The target is a WXG100 family type VII secretion target from Paenibacillus.

Target sequence: MATPKVTLDYEGLKKQAGVILKQKTDFDTLIKNVKTTTLNLNQVWDDAAAKNFTEKVNAMDKTFTQFSEALKGLGDHMNNVSDKYKELSLAVIKAQSGF

Starting antibody Fv, numbered sequentially along each chain: VH: EVQLVQSGAEVKKPGASVKVSCEASGYTFTDYYINWVRQATGQGPEWMGWMSAKYGLAGYAQKFQGRVTLTGDTSISTAYMELSSLRSEDTAVYYCARLPTRKPGKSKNAFDLWGRGTLVTVSS VL: DIVMTQSPSILSASVGDRVTITCRASQTITNLVAWYQQKPAEAPKLLIYKVSKLESGVPSRFSGSGSGTEFTLTISSLQPDDFGIYYCQQRSAESVNFGQGTKVEIK

Here is the predicted structure of the unmutated complex.
């Protein structure tokens, strides 16, 4: 039965960090587009539902910002962990070559 | 004395940019949208886009997408229109106009207040 | 894109005449139709909004009607102060489009 090895695919982690950071960008764009569309609707749709939706989106702005910051924080952390494990892996290889 | 006060006339060379200001007074700037409309001599008005004074977000007529930027500064109740890569056919009077959006069922969906216009002349 | 076409392009009439200006849309539009008057070297002035609603301070001799693709502005008794160019306007989520104008000449 194989003994578990502690390994990190630091290249794979780096790739997934890139995916998360792109998804953060896509989220920011989506939120901007929703706000712009709603503001445009208010100019042609004189209705309480249209104004209420604009107000609800605005009330959620802090939540949207926090989620975007969380995605950035996660992606940045994944990059940092990847870089540190890469440095450790290279240091181990260098030490082995010293024998 | 509800009014929109626009910056003065401008003369520009082709390829330059122009930024026209529109200062609101006598009403709550953030309660309205500012639209921008231009008019060349002997022609009908041409809509350029809108800007939400409250949120600072803008939408653009397709013809001007990529060349026009609409912004606002709520601290001085002022809207701005910047048009880049100017050409001789951009010679026109540029107007700011407000769109009432206060309450559902009471909107006019039309421009009830206009600035006096800003003549922008583009000559080679 | 929605095209608003006005007729006539130039309208000559006498003081006291009933004047009608027509605006035709290239497709069916909503009731977000407005009419503006523009005098020389001035900004447009709102007269009528939502097809038939009179803007505050506009004389009651101005009226509007229409639906679908055809809209009219009527001046029931033309006054000397009514000379100028008149524009119709539609507003949709996609665009704002003005007519090409109708010049009203007195006498």
């Amino acid at each position: 039965m194989a003994t578990p090895k502690v390994t990190l695919d630091y290249e794979g982690l780096k790739k997934q960090a890139g995916v998360i950071l792109k998804q953060k960008t896509d989220f920011d764009t989506l939120i901007k587009n929703v706000k712009t569309t709603t503001l445009n609707l208010n100019q042609v749709w004189d209705d309480a539902a249209a104004k209420n939706f604009t107000e609800k989106v605005n009330a959620m702005d802090k939540t949207f910002t926090q989620f975007s910051e969380a995605l950035k924080g996660l992606g940045d952390h994944m990059n940092n962990v990847s870089d540190k494990y890469k440095e450790l892996s290279l240091a181990v290889i260098k030490a082995q070559s010293g024998f | 004395e509800v009014q929109l006060v626009q910056s003065g006339a401008e003369v520009k060379k082709p390829g330059a940019s122009v930024k026209v200001s529109c200062e609101a007074s006598g009403y709550t700037f953030t309660d309205y949208y500012i639209n921008w409309v231009r008019q060349a001599t002997g022609q009908g008005p041409e809509w350029m886009g809108w800007m939400s004074a409250k949120y600072g977000l803008a939408g653009y007529a397709q013809k001007f997408q990529g060349r026009v930027t609409l912004t606002g500064d709520t601290s001085i109740s002022t809207a701005y229109m910047e048009l880049s890569s100017l050409r001789s056919e951009d010679t026109a009077v540029y107007y700011c106009a407000r769109l009432p959006t206060r309450k559902p069922g009471k909107s006019k969906n039309a421009f009830d207040l206009w600035g006096r216009g800003t003549l922008v002349t583009v000559s080679s | 894109d929605i095209v608003m076409t006005q007729s006539p392009s130039i309208l000559s009439a006498s003081v006291g005449d009933r004047v009608t200006i027509t605006c035709r849309a290239s497709q069916t539009i909503t009731n977000l139709v407005a009419w503006y008057q523009q005098k020389p070297a001035e900004a447009p002035k709102l007269l009528i909004y939502k097809v038939s609603k009179l803007e505050s301070g506009v004389p009651s001799r101005f009226s509007g009607s229409g639906s679908g693709t055809e809209f009219t502005l009527t001046i029931s008794s033309l006054q000397p102060d009514d000379f100028g160019i008149y524009y119709c306007q539609q507003r949709s989520a996609e665009s704002v489009n003005f007519g090409q104008g109708t010049k009203v000449e007195i006498k």

All structures and binding outcomes here are computed, not measured.

## Trial 1: heavy 104, light 91

My prediction is that heavy P104→G / light R91→Q weakens binding. Glycine gives up proline's packing against target A48 and K51, and neighboring CDR-H3 residues lose backbone hydrogen bonds, suggesting that proline shapes the loop. Glutamine keeps arginine's contact with target V44 but loses its hydrogen bond to Q43.

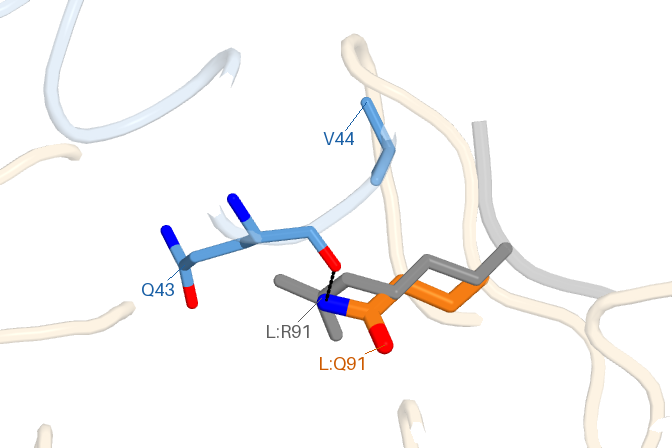
Light R91→Q beside target Q43 and V44, with the old side chain gray, the new orange and target residues blue. In every panel, a dashed line is a polar contact in that particular model; the discussion ignores those that don't recur across predictions.

## Trial 2: heavy 57 and 105

With heavy L57→I / G105→E, predicted binding comes out about equal to the parent sequence, which is retained. Isoleucine trades target K32 for T36, keeping K35 and L39. Glutamate loses glycine's backbone hydrogen bond to target D46, perhaps offset by new polar contacts elsewhere.

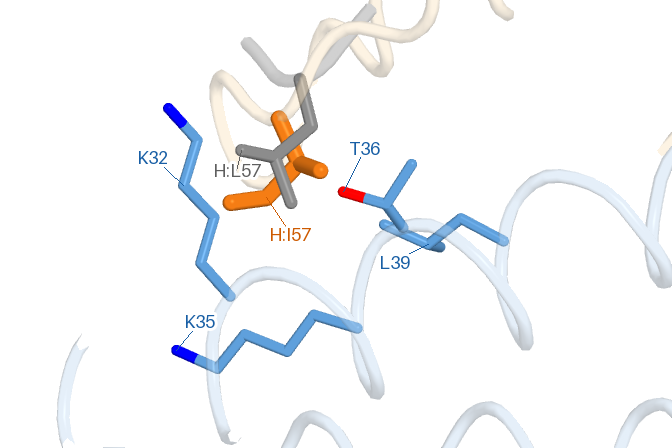
Heavy L57→I beside target K32, K35, T36 and L39.

## Trial 3: heavy 33 and 109

Heavy Y33→N / N109→F is predicted to be unfavorable. Asparagine loses tyrosine's hold on target L39 and only grazes Q43. Phenylalanine spreads across target Q43 to D46, but light K50's salt bridge to target D46 disappears.

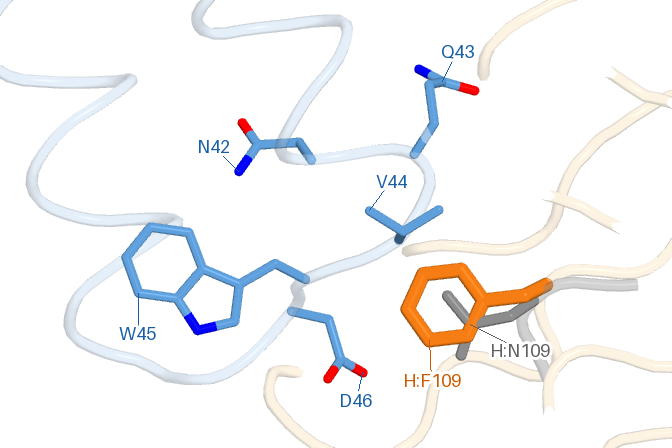
Heavy N109→F beside target N42 through D46.

## Trial 4: heavy 102 and 109

Variant heavy R102→L / N109→L behaves as an improved binder in the model and becomes the parent sequence. Heavy 109 exchanges a hydrogen bond to target Q43's backbone for packing against Q43 and V44, while light R91 lets go of target Q43. Heavy 102 only brushes target K51 either way, so the new nonpolar packing is the likelier, though unproven, explanation.

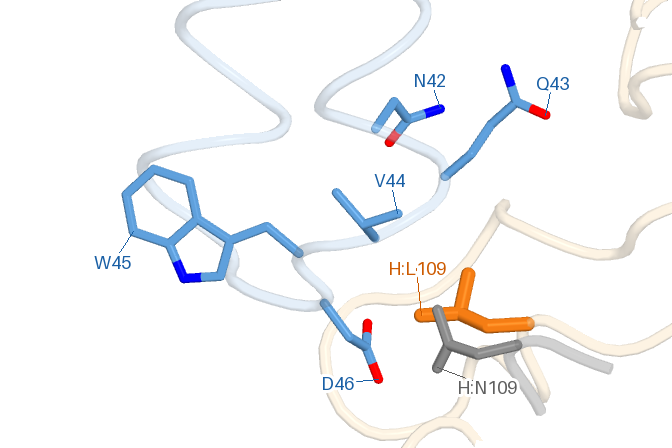
Heavy N109→L beside target N42 through D46.

## Trial 5: heavy 99 and 107

For the binder carrying heavy L99→Q / S107→H, predicted association is disfavored relative to the parent sequence. Leucine rests against target Q43, and serine's backbone hydrogen-bonds to target D46. The variant cannot be placed reliably, so its contacts offer no explanation.

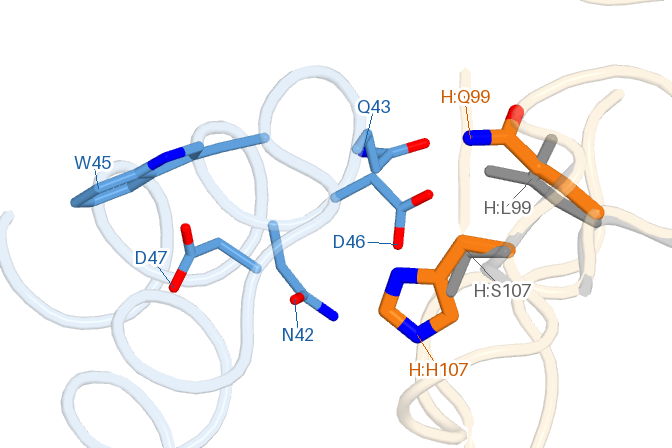
Heavy L99→Q / S107→H beside target N42, Q43 and W45 through D47.

## Trial 6: heavy 104, light 91

I expect heavy P104→Y / light R91→F to weaken binding greatly. In the parent sequence, proline sits against target D47, A48 and K51, and arginine against target V44. Aromatic rings may fit poorly here, but the variant's placement is too uncertain to tell.

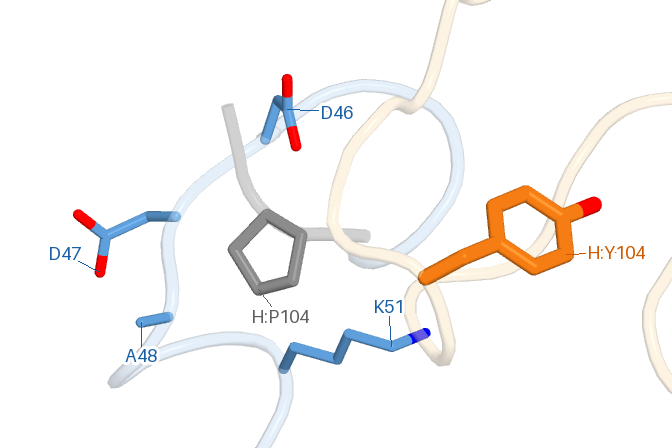
Heavy P104→Y, overlaid on the earlier design's pose, with target D46, D47, A48 and K51.

## Trial 7: heavy 33 and 103

With heavy Y33→Q / K103→T, computed binding comes out weaker. Tyrosine covers target L39 and Q43 and hydrogen-bonds to N42 and the L39 backbone, whereas lysine scarcely reaches target D46. Losing the ring is my main suspect, though the variant has no dependable structure.

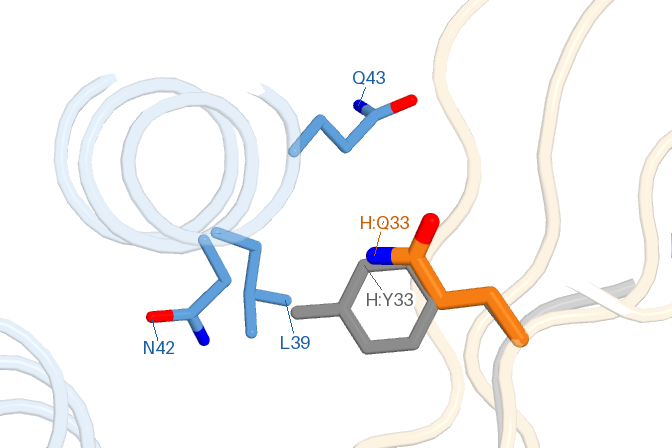
Heavy Y33→Q beside target L39, N42 and Q43.

## Trial 8: heavy 33 and 55

Heavy Y33→F / Y55→E is favorable for predicted binding, and both substitutions carry forward. Phenylalanine drops tyrosine's hydrogen bonds but still covers target L39 and Q43, suggesting that the ring matters more than the hydroxyl. Glutamate preserves packing with target L39 and N58 and adds a hydrogen bond to N58. Either substitution could supply the gain.

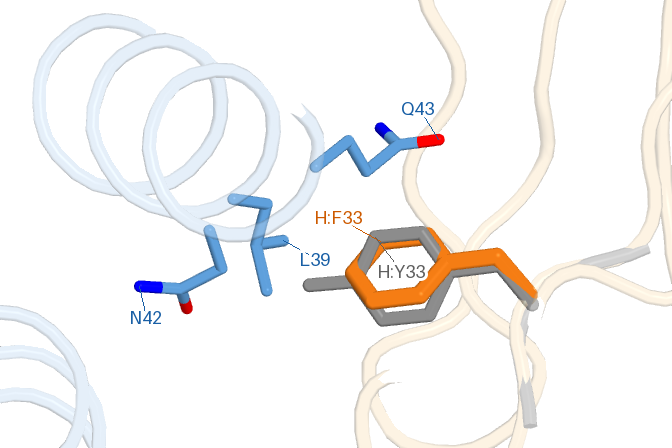
Heavy Y33→F beside target L39, N42 and Q43.

## Trial 9: heavy 52 and 103

Variant heavy S52→D / K103→Y is modelled as a severely compromised binder. Heavy 52 still meets target L39, and heavy 103 remains peripheral, but heavy E55 loses target N58 and heavy K106 loses its backbone hydrogen bond to target D46. Aspartate may be costly next to a nonpolar side chain and an already acidic loop position.

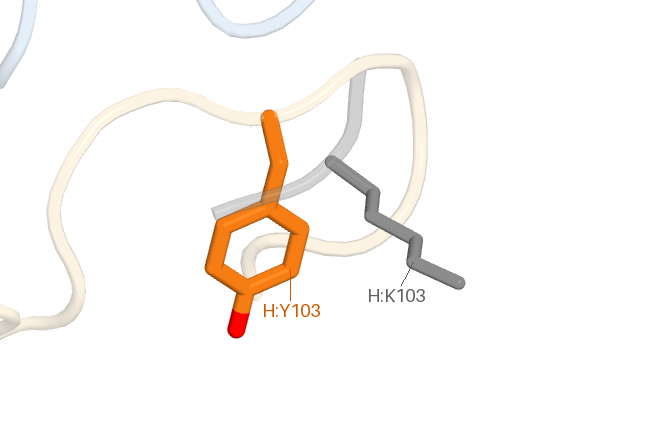
Heavy K103→Y, with no target residue close enough to draw.

## Trial 10: heavy 105 and 109

For the binder carrying heavy G105→L / L109→D, computed association is strongly disfavored. In the parent sequence, glycine's backbone hydrogen-bonds to target D46, and leucine lies against target Q43 and V44. No reliable pose emerges, but crowding the loop or putting charge against valine could each hurt.

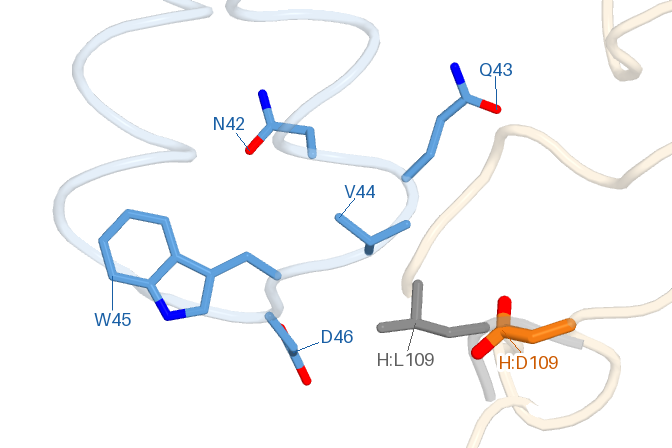
Heavy L109→D beside target N42 through D46.

## Trial 11: heavy 52 and 99

My prediction is that heavy S52→V / L99→F weakens binding sharply. The positions keep their respective partners, target L39 and Q43. However, heavy E55 loses its packing and approaches the like-charged target D61, while heavy P104 loses target A48. The extra bulk may shift the interface.

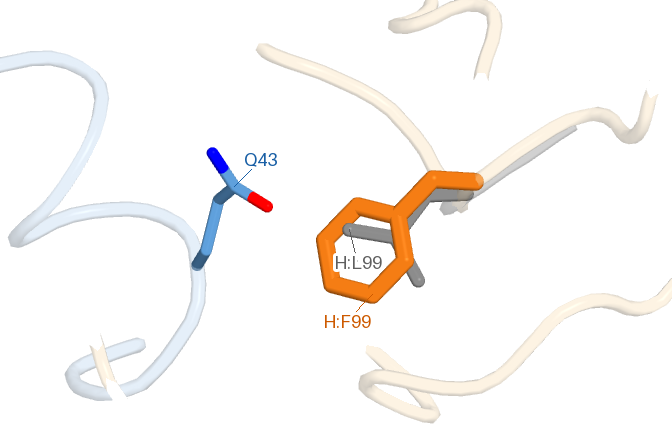
Heavy L99→F beside target Q43.

## Trial 12: heavy 99 and 102

With heavy L99→Q / L102→K, modelled binding comes out weaker than for the parent sequence. Glutamine only skims target Q43 where leucine packs, and lysine loses a faint contact with target K51. Light R91 regains target Q43, apparently without making up the difference.

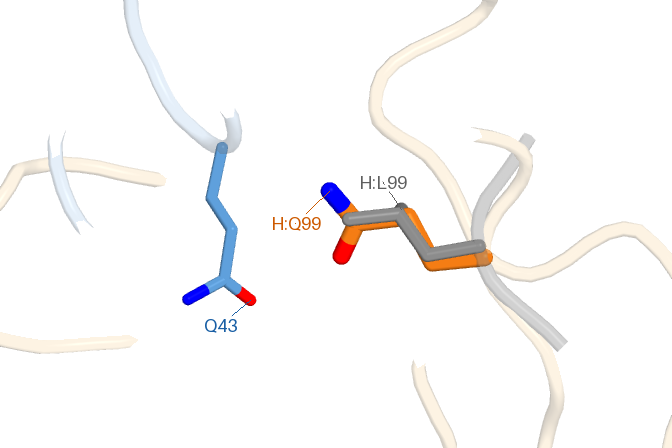
Heavy L99→Q beside target Q43.

## Trial 13: light 32 and 93

Light L32→F / A93→I is predicted to be highly unfavorable. Leucine contacts target V44, and alanine's backbone hydrogen-bonds to target N40. Both replacements are larger, so crowding is plausible, though there is no trustworthy pose to confirm it.

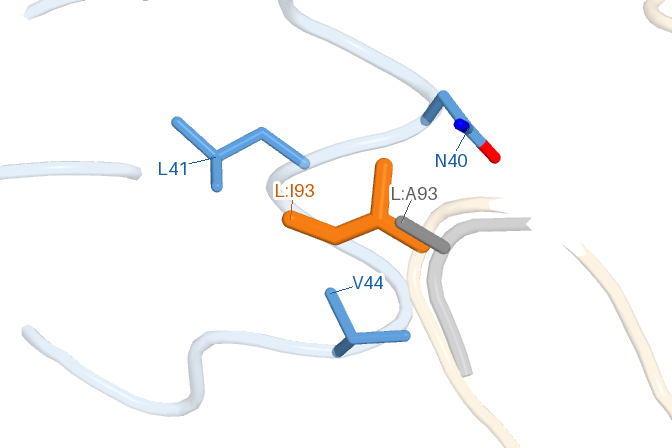
Light A93→I beside target N40, L41 and V44.

## Trial 14: light 92 and 93

Variant light S92→T / A93→P behaves as a poorer binder in the model. Light 92 stays at the fringe of target V44. Proline gains packing there but loses alanine's hydrogen bond to target N40, possibly because it constrains the backbone and lacks an amide hydrogen.

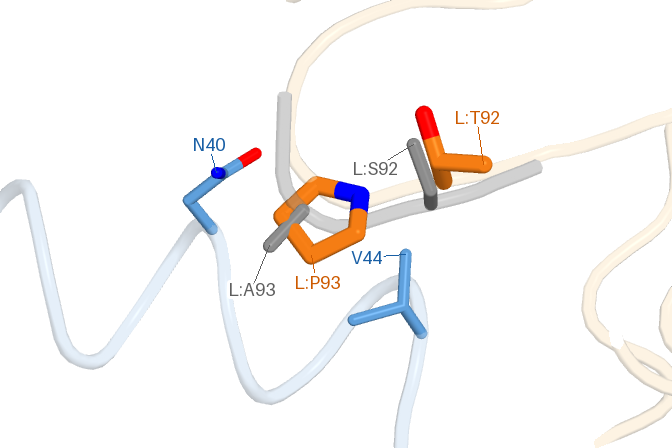
Light S92→T / A93→P beside target N40 and V44.

## Trial 15: heavy 109, light 50

For the binder carrying heavy L109→F / light K50→F, predicted association is disfavored. Heavy F109 extends leucine's contacts to target W45 and D46. That aspartate, however, loses its salt bridge with light K50 and its hydrogen bonds with the heavy K106 and S107 backbones, probably leaving its charge poorly satisfied.

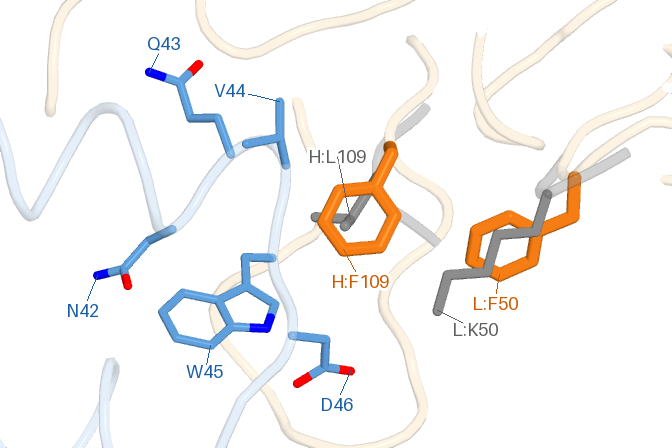
Heavy L109→F / light K50→F beside target N42 through D46.

## Trial 16: heavy 99 and 104

I expect heavy L99→Q / P104→G to weaken binding. Glutamine replaces packing against target Q43 with a hydrogen bond, while glycine gives up nearly all of proline's contact with target D47, A48 and K51. Heavy L102 gains contacts as heavy S52 and E55 lose some, suggesting a less favorable seating of the loops.

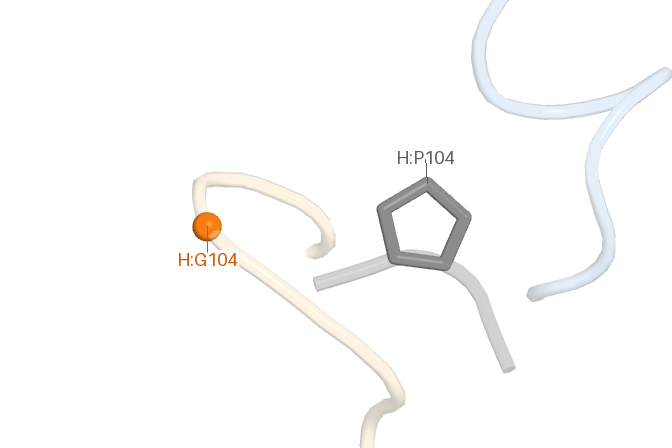
Heavy P104→G, with the old binder overlaid on the new pose and no target residue close enough to draw.

## Trial 17: heavy 101 and 102

With heavy T101→A / L102→R, predicted binding comes out stronger, and both substitutions are kept. Where threonine makes only glancing contacts, alanine packs against target Q43 and hydrogen-bonds through its backbone to target K51. Leucine hardly reaches the target, but the restored arginine forms a salt bridge with target E55, as does heavy K54.

These gains appear to outweigh heavy E55 approaching target E55 and some lost contacts, including heavy W50's hydrogen bond to target N40. The same arginine lacks this bridge in the starting design, so its value probably depends on its neighbors.

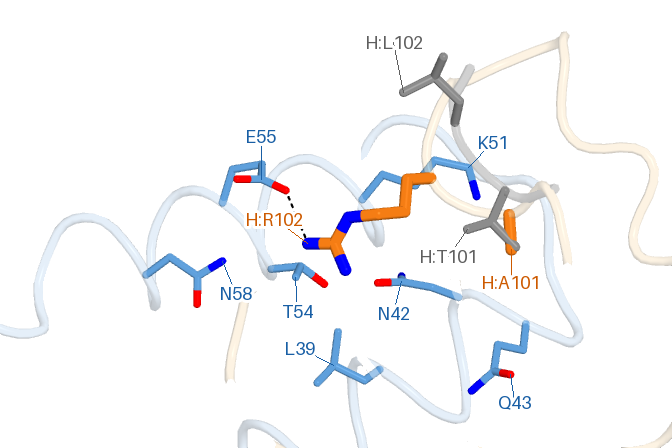
Heavy T101→A / L102→R beside target L39, N42, Q43, K51, T54, E55 and N58.

## What the predictions favor

The best design comes from trial 17 and carries heavy Y33→F / Y55→E / T101→A / N109→L. It is predicted to bind far better than the start, with moderate confidence in the modelled interface.

Final sequence: VH: EVQLVQSGAEVKKPGASVKVSCEASGYTFTDYFINWVRQATGQGPEWMGWMSAKEGLAGYAQKFQGRVTLTGDTSISTAYMELSSLRSEDTAVYYCARLPARKPGKSKLAFDLWGRGTLVTVSS VL: DIVMTQSPSILSASVGDRVTITCRASQTITNLVAWYQQKPAEAPKLLIYKVSKLESGVPSRFSGSGSGTEFTLTISSLQPDDFGIYYCQQRSAESVNFGQGTKVEIK

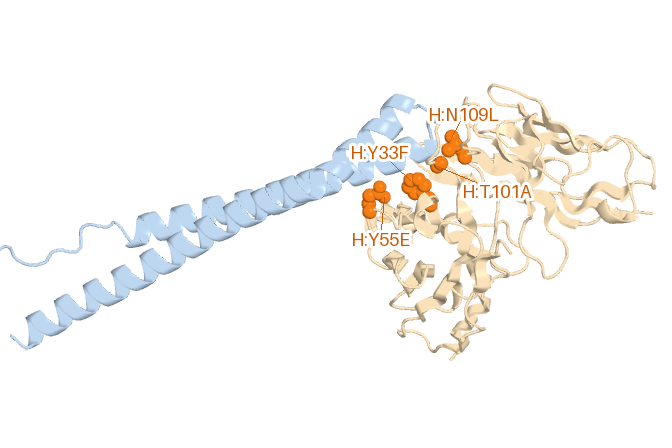
The final complex, with the target pale blue, the binder pale orange and side chains that differ from the start as orange spheres.

Because substitutions come in pairs, preferences at single positions are inferences. Around target L39, Q43 and V44, the predictions favor well-fitted nonpolar packing: an aromatic ring at heavy 33, alongside the unchanged heavy W50, and leucines at heavy 99 and 109. In CDR-H3 they also favor alanine at heavy 101 and proline at heavy 104, against target A48 and K51.

Around that core, they favor polar partners: light K50 for target D46, heavy K54 and R102 for target E55, heavy E55 for target N58, and the light A93 backbone for target N40.

The models argue against amide side chains at heavy 33 or 99, aspartate at heavy 52 or 109, replacing heavy P104 or light K50, and proline at light 93. Extra bulk at heavy 52, 99 or 109, or at light 32 or 93, also accompanies weaker predicted binding, even when it touches more of the target.